Biochemist: The target's N-terminal methionine sits right in the site. Which proteins are we looking at?

Structural biologist: A nanobody and its target, a ribosomal protein eL8/eL30/eS12/Gadd45 domain-containing protein from Bacillota. All structures are computed, and outcomes are judged from their interfaces rather than measured.

Biochemist: We number sequentially along each chain, nanobody included.

The target is: MKLEELKNLNKVIGTKQTARALKEEKLQYVIIAKDADERVVKNTQEIANEKNVEVVYVESMQQLGSACGIQVKAATVGILK

The starting binder, our current lead, is: EVQLLESGGGEVQPGGSLRLSCAASGFTVSSVRMSWYRQAPGKQREWVSTIYFKGPTNYAESVKGRFTISRDNAKNTLYLQMSSLRAEDTAVYYCAKSLPNTLPTNDSEFSWGQGTLVTVKP

Folding the sequences together gives this model.
């Protein structure tokens, strides 16, 4: 699956929404932008690891936001089961 | 050296079934994300399904409920079980390997097989 194909998947957008969905075990995997502030995404990365949920990376928040069809940057996206 | 060899394509009637295989070498299929893509004549290559190394699967909406991706780790082989086949499923089907930690942005970031042709007769 490529980044551009995200628009066709059910997803949550945003670090807090992704962390909540991880705790509720609703996610298949998590996408994190490499240029996101580590302090912003660290908790979500830790929860994903604890829940044995795969984390994959993209280069920038701009690319991730665009792939989700929003007009703003996104640091984290969670792909729903 | 990474190699992916697809097989199992052929001609089927509408509503029919086929199982595609992708024999992998040079890496372990369970250690990476594996995908199926397809390309109909004159169309862009289209994502079909992905199996993640931790086990979860995703499907394109057009094949959900009809296609099942799976793997046999002992044989190092990826499968696509196709059922309820339709004319629009006619395409060359490709097996694809991506890097473990990165979501690809273009086709050159995958390792590709050479493809297997599926034809659904009218």
């Amino acid at each position: 699956m490529k980044l551009e194909e995200l628009k066709n998947l059910n997803k949550v957008i945003g670090t807090k929404q992704t962390a909540r969905a991880l705790k509720e075990e609703k996610l298949q995997y998590v996408i994190i932008a490499k240029d996101a502030d580590e302090r912003v995404v660290k908790n979500t990365q830790e929860i994903a690891n604890e829940k044995n949920v795969e984390v994959v990376y993209v280069e920038s928040m701009q690319q991730l936001g665009s792939a989700c069809g929003i007009q703003v940057k996104a640091a984290t996206v969670g792909i729903l089961k | 050296e990474v190699q992916l060899l697809e097989s199992g394509g052929g001609e089927v009637q509408p509503g029919g079934s086929l199982r595609l295989s992708c024999a992998a070498s040079g890496f372990t299929v369970s250690s990476v994300r594996m995908s199926w893509y397809r390309q109909a004549p004159g169309k862009q290559r289209e994502w079909v399904s992905t199996i993640y190394f931790k086990g979860p699967t995703n499907y394109a909406e057009s094949v959900k409920g009809r296609f099942t991706i799976s793997r046999d780790n002992a044989k190092n082989t990826l499968y696509l079980q196709m059922s309820s086949l339709r004319a629009e499923d006619t395409a060359v089907y490709y097996c694809a390997k991506s890097l473990p930690n990165t979501l690809p942005t273009n086709d050159s970031e995958f390792s590709w097989g050479q493809g297997t042709l599926v034809t659904v007769k009218p």

Would the L103D candidate outcompete it for the target?

Structural biologist: Leu103 in CDR3 nestles against target Leu3, Ile31, Val56 and Val58, and pairs backbones with Tyr57. No, the candidate would plausibly lose badly. It has no reliable predicted pose, probably because burying a charge among hydrophobic side chains is costly.

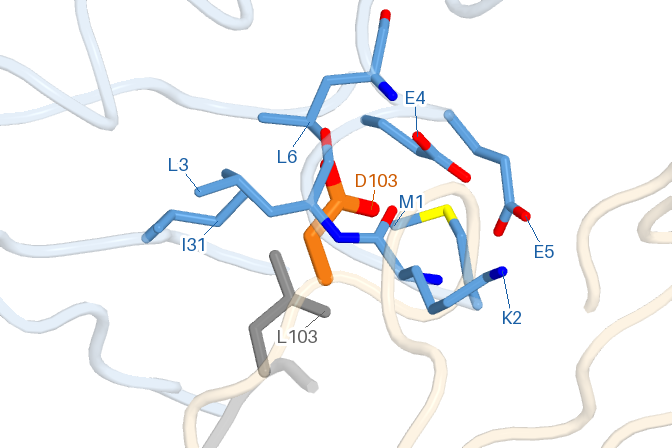
L103D overlaid on the lead's pose, with the old side chain gray, the new one orange, and target residues including Leu3, Leu6 and Ile31 blue. Throughout, dashed lines are the polar contacts of just the one model drawn; some don't hold up in repeat predictions, and the text doesn't count them.

Biochemist: What would you expect F110T to do to binding?

Structural biologist: Phe110 in CDR3 lies against target Lys2. I expect much weaker binding. The placement becomes uncertain, and threonine is probably too small to cover the lysine's hydrocarbon stem as a ring does.

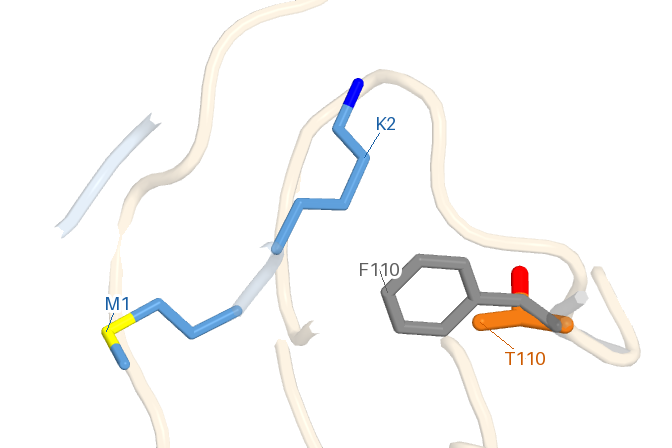
F110T on the lead's pose, beside target Met1 and Lys2.

Biochemist: Is D107S predicted to strengthen or weaken binding?

Structural biologist: Asp107 in CDR3 forms a salt bridge with that same lysine. The substitution is predicted to weaken binding sharply. No dependable pose emerges, and the likely cause is that neutral serine cannot balance the lysine's charge.

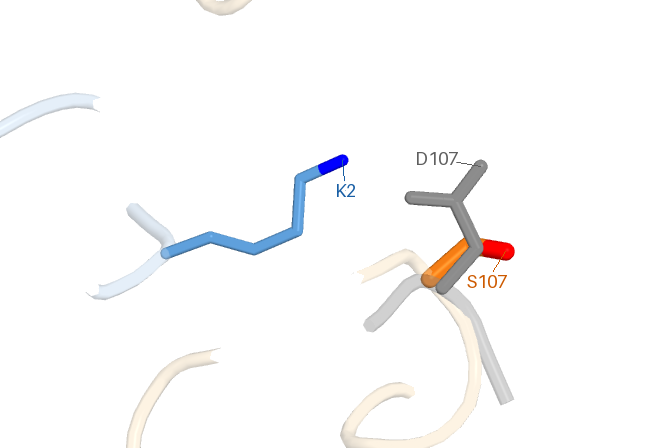
D107S on the lead's pose, beside target Lys2.

Biochemist: Would T57Y+P104W outcompete the current lead?

Structural biologist: Thr57 in CDR2 grazes target Gln28, and Pro104 in CDR3 shares a backbone hydrogen bond with target Leu3. No, it would plausibly lose heavily. Its pose is unresolved. Proline may hold the loop in shape, but either bulky replacement could be responsible.

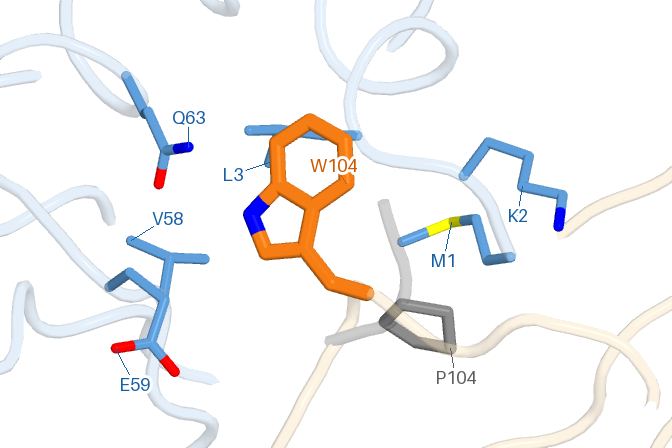
P104W with target residues including Leu3, Val58, Glu59 and Gln63.

Biochemist: What do you expect from K54Y?

Structural biologist: Lys54 in CDR2 hydrogen-bonds to target Asn52 and rests against it and Glu54. Binding is expected to fall steeply. There is no trustworthy pose, but a flexible, positive chain may suit this polar, acidic spot better than a ring.

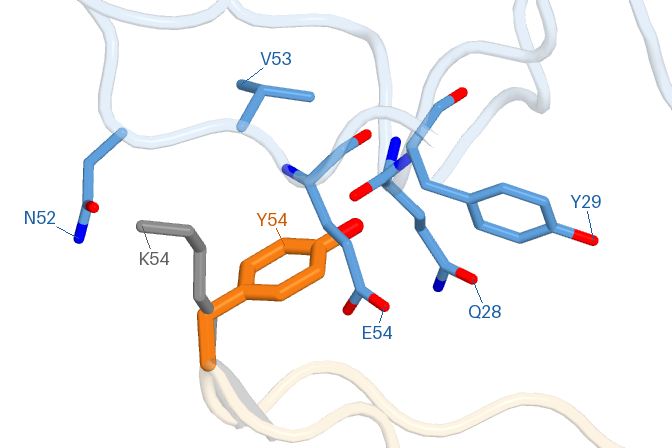
K54Y on the lead's pose, near target Tyr29, Asn52 and Glu54.

Biochemist: Is K54H+N58E predicted to strengthen or weaken binding?

Structural biologist: That replaces the same lysine and also Asn58 in CDR2, which hydrogen-bonds to target Gln28. It is predicted to weaken binding greatly. The binder finds no convincing placement. Making CDR2 more negative near target Glu54 may hurt, though I cannot separate the substitutions.

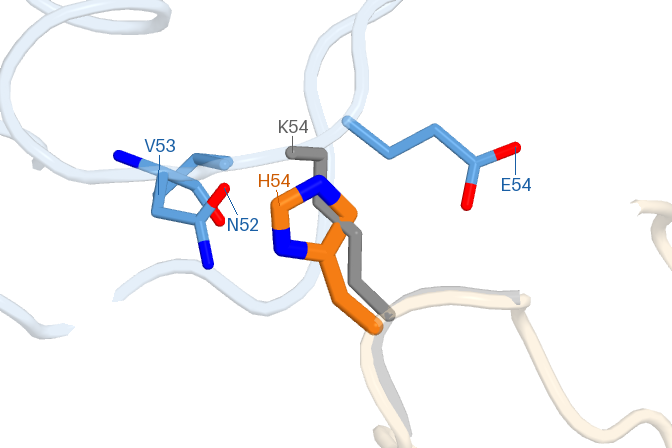
K54H on the lead's pose, beside target Asn52, Val53 and Glu54.

Biochemist: Would F110Q outcompete the current lead?

Structural biologist: Again the ring against target Lys2 is replaced. No, it would plausibly lose by a wide margin. The pose is unreliable. Glutamine reaches further than threonine, so length alone seems no substitute for an aromatic face.

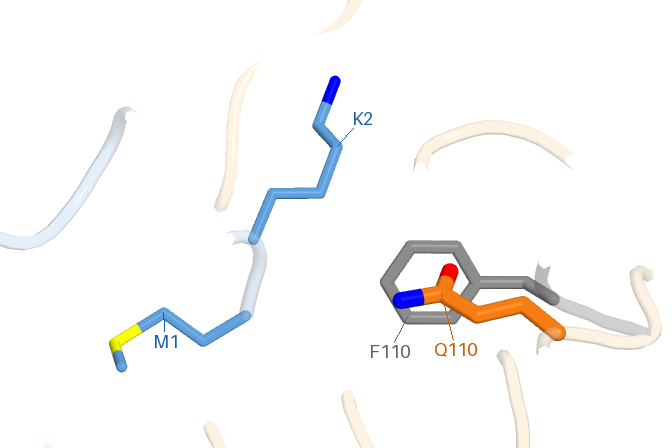
F110Q on the lead's pose, with target Met1 and Lys2.

Biochemist: What would F110Y do to binding, if anything?

Structural biologist: It adds a hydroxyl to the ring touching target Lys2. Probably nothing: predicted binding is about level, so Phe110 stays. Tyrosine keeps the packing and hydrogen-bonds to the backbone of target Met1 and Lys2. Those bonds may only repay the cost of taking the hydroxyl out of water.

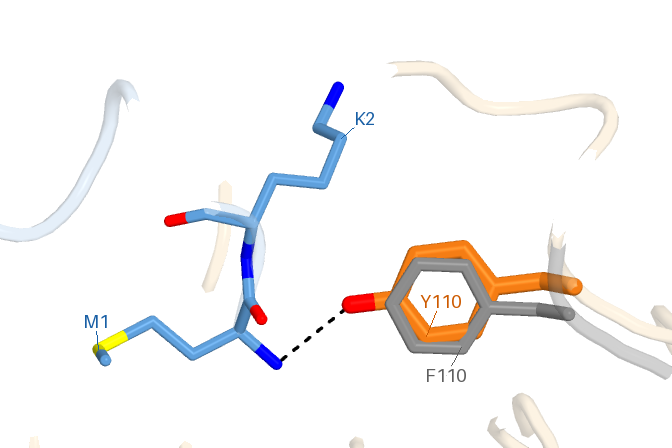
F110Y beside target Met1 and Lys2.

Biochemist: Which way is R33L+T105F predicted to move binding?

Structural biologist: Arg33 in CDR1 makes a salt bridge with target Glu54, and Thr105 in CDR3 touches target Leu3. Predicted binding is far weaker. Without a credible pose, I cannot say whether the lost charge, the added bulk or their combination is responsible.

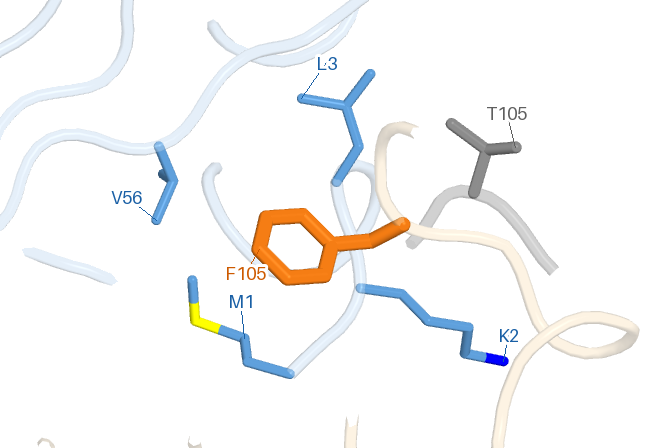
T105F on the lead's pose, near target Met1, Lys2, Leu3 and Val56.

Biochemist: Would F53R+F110W outcompete the current lead?

Structural biologist: Phe53 in CDR2 leans on target Glu54, and Phe110 on target Lys2. No, it would plausibly fall far behind. The new contacts are uncertain. Tryptophan might be oversized beside the lysine, but this pair alone cannot assign blame.

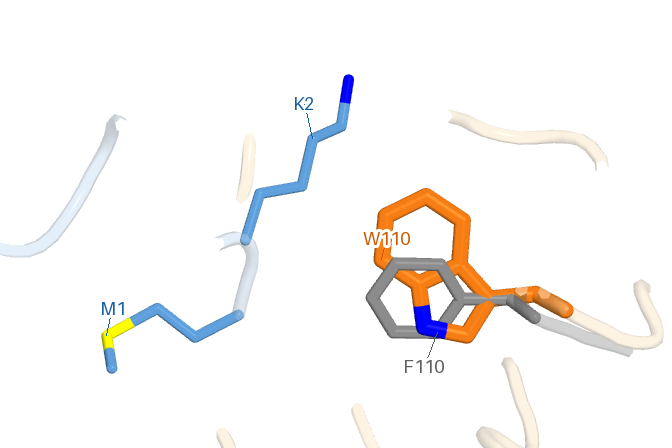
F110W beside target Met1 and Lys2.

Biochemist: What would you expect T105W to do?

Structural biologist: Thr105 sits against target Leu3. I expect a large loss of binding. No pose is well supported, and perhaps the double ring is more than this part of the loop can accommodate.

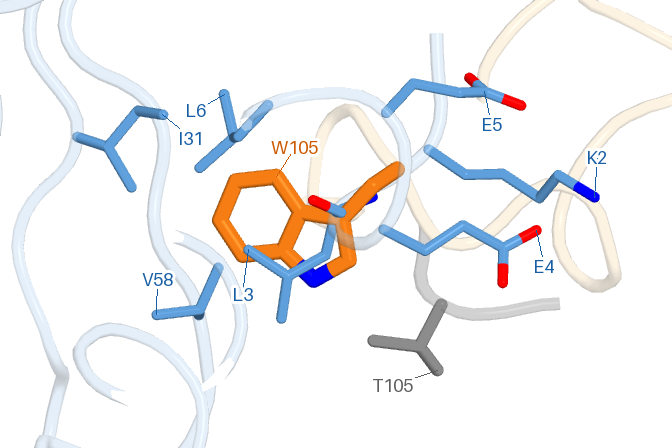
T105W on the lead's pose, near target Leu3, Leu6, Ile31 and Val58.

Biochemist: Is F53R alone predicted to strengthen or weaken binding?

Structural biologist: Phe53 offers target Glu54 only a nonpolar ring. The substitution is predicted to strengthen binding, and this candidate becomes the current lead. Arg53 keeps the packing and adds a backbone hydrogen bond to Glu54, whose negative charge probably favors arginine. That also implicates Trp110 in the earlier pair's loss.

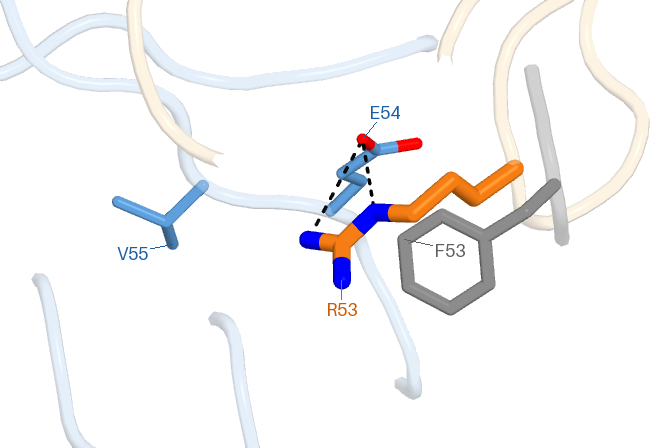
F53R beside target Glu54 and Val55.

Biochemist: Would R53V+T105F outcompete this lead?

Structural biologist: Arg53 contacts target Glu54, and Thr105 target Leu3. Plausibly not; they look evenly matched in the predictions, so the lead stands. Val53 retains the packing and backbone bond, while Phe105 touches target Leu3 and Gln63. Elsewhere, binder Arg33 loses its salt bridge to Glu54, and Thr57 its backbone bond to target Gln28. Gains and losses may cancel, and Phe105 appears tolerable in this setting.

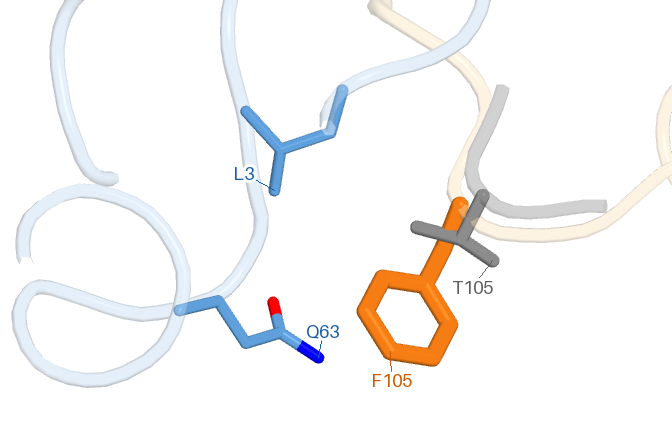
T105F beside target Leu3 and Gln63.

Biochemist: What do you expect Y52F to do, if anything?

Structural biologist: Tyr52 in CDR2 hydrogen-bonds to target Tyr29 and lies against it and Glu54. I expect much stronger binding, making this the current lead. Phe52 keeps both neighbors and also reaches target Met1 and Val56. Binder Thr50 gains packing with Met1 and Leu103 with target Leu6, although Trp47 leaves target Leu9. Shedding the hydroxyl probably lets the ring settle into a more hydrophobic niche.

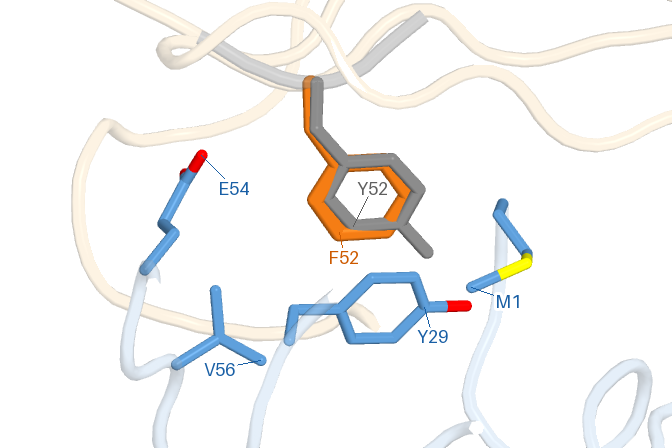
Y52F among target Met1, Tyr29, Glu54 and Val56.

Biochemist: Is F52W+N58I predicted to strengthen or weaken binding?

Structural biologist: Phe52 fills that niche, while Asn58 now touches target Leu9 and Tyr29 and hydrogen-bonds to Gln28 and Tyr29. The pair is predicted to weaken binding severely. Trp52 loses Met1, Ile58 keeps only Leu9, and the packing changes at binder Trp47, Thr50 and Leu103 are reversed. Crowding, lost hydrogen bonds or both could explain it.

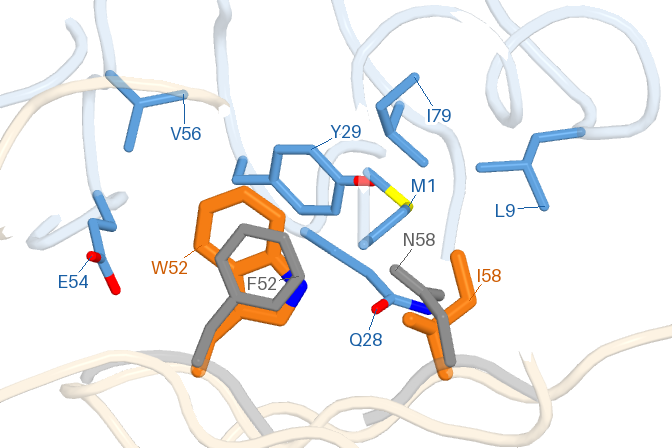
F52W+N58I with target residues including Met1, Leu9, Gln28 and Tyr29.

Biochemist: Would R33I+L99Y outcompete the current lead?

Structural biologist: Here Arg33 rests on target Val56, and Leu99 in CDR3 has no consistent partner on the target. Yes, it is predicted to, and it becomes the current lead. Ile33 only brushes Val56, and Tyr99 makes no lasting contact either. Binder Asn101 gains packing with target Tyr57, while Tyr37 loses its hydrogen bond to the target's Met1 backbone. These contacts do not clearly explain the gain, and neither substitution can be credited alone.

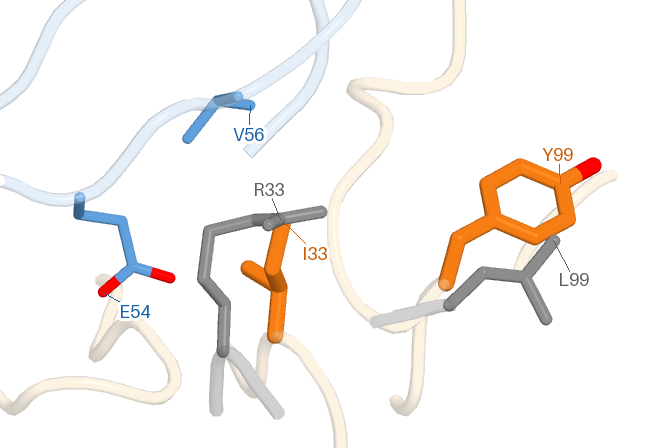
R33I+L99Y with target Glu54 and Val56.

Biochemist: What would you expect of S35V?

Structural biologist: Ser35 in CDR1 hydrogen-bonds to the backbone of target Met1. I expect essentially no change in binding, so serine stays. Val35 sits against Met1 instead, and binder Tyr37 gains packing with target Lys2, apparently an even trade for the bond.

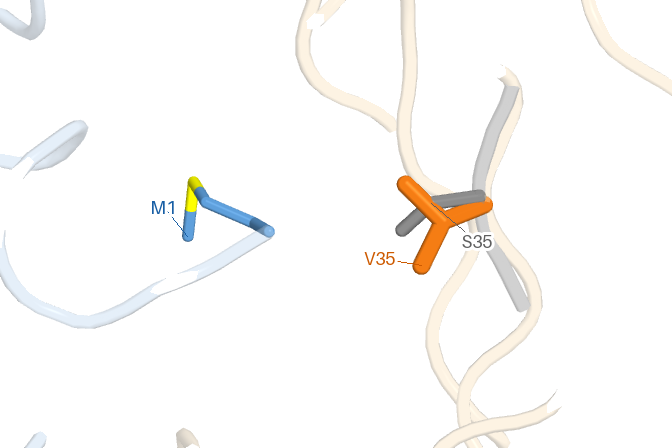
S35V beside target Met1.

Biochemist: Which candidate ranks highest overall?

Structural biologist: The one carrying R33I+Y52F+F53R+L99Y. It is predicted to bind far better than the starting binder, with a confidently modelled interface.

Its sequence is: EVQLLESGGGEVQPGGSLRLSCAASGFTVSSVIMSWYRQAPGKQREWVSTIFRKGPTNYAESVKGRFTISRDNAKNTLYLQMSSLRAEDTAVYYCAKSYPNTLPTNDSEFSWGQGTLVTVKP

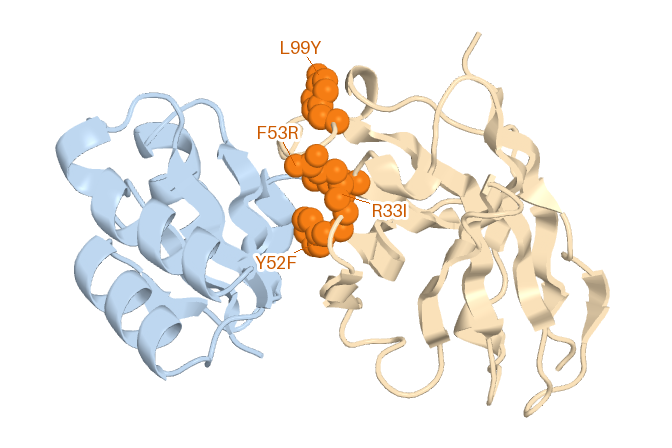
The whole complex, with the target pale blue, the binder pale orange, and the side chains of R33I+Y52F+F53R+L99Y as orange spheres.

Biochemist: So what does this target want from a binder?

Structural biologist: The predictions favor a hydrophobic center, with binder Phe52 and Leu103 both against target Met1 and Val56, and the leucine also covering Leu3, Leu6 and Val58. CDR3 pairs its backbone with target Leu3 and Tyr57, while framework Tyr37 and Trp47 meet the target's N-terminal stretch. Target Lys2 prefers an acidic partner at binder position 107 and a single aromatic ring, phenylalanine or tyrosine, at 110.

Around that center, they favor Arg53 and Lys54 beside target Glu54, with Arg53 forming a salt bridge in the final model, and they keep Asn58 bonded to target Gln28 and Tyr29. Binder position 35 accepts serine or valine, and Ile33 and Tyr99 are supported only as a pair.

In the binder, the predictions argue against aspartate at 103, serine at 107, small or polar nonaromatic side chains at 110, tyrosine at 52 or 54, and tryptophan at 105 or, probably, 110.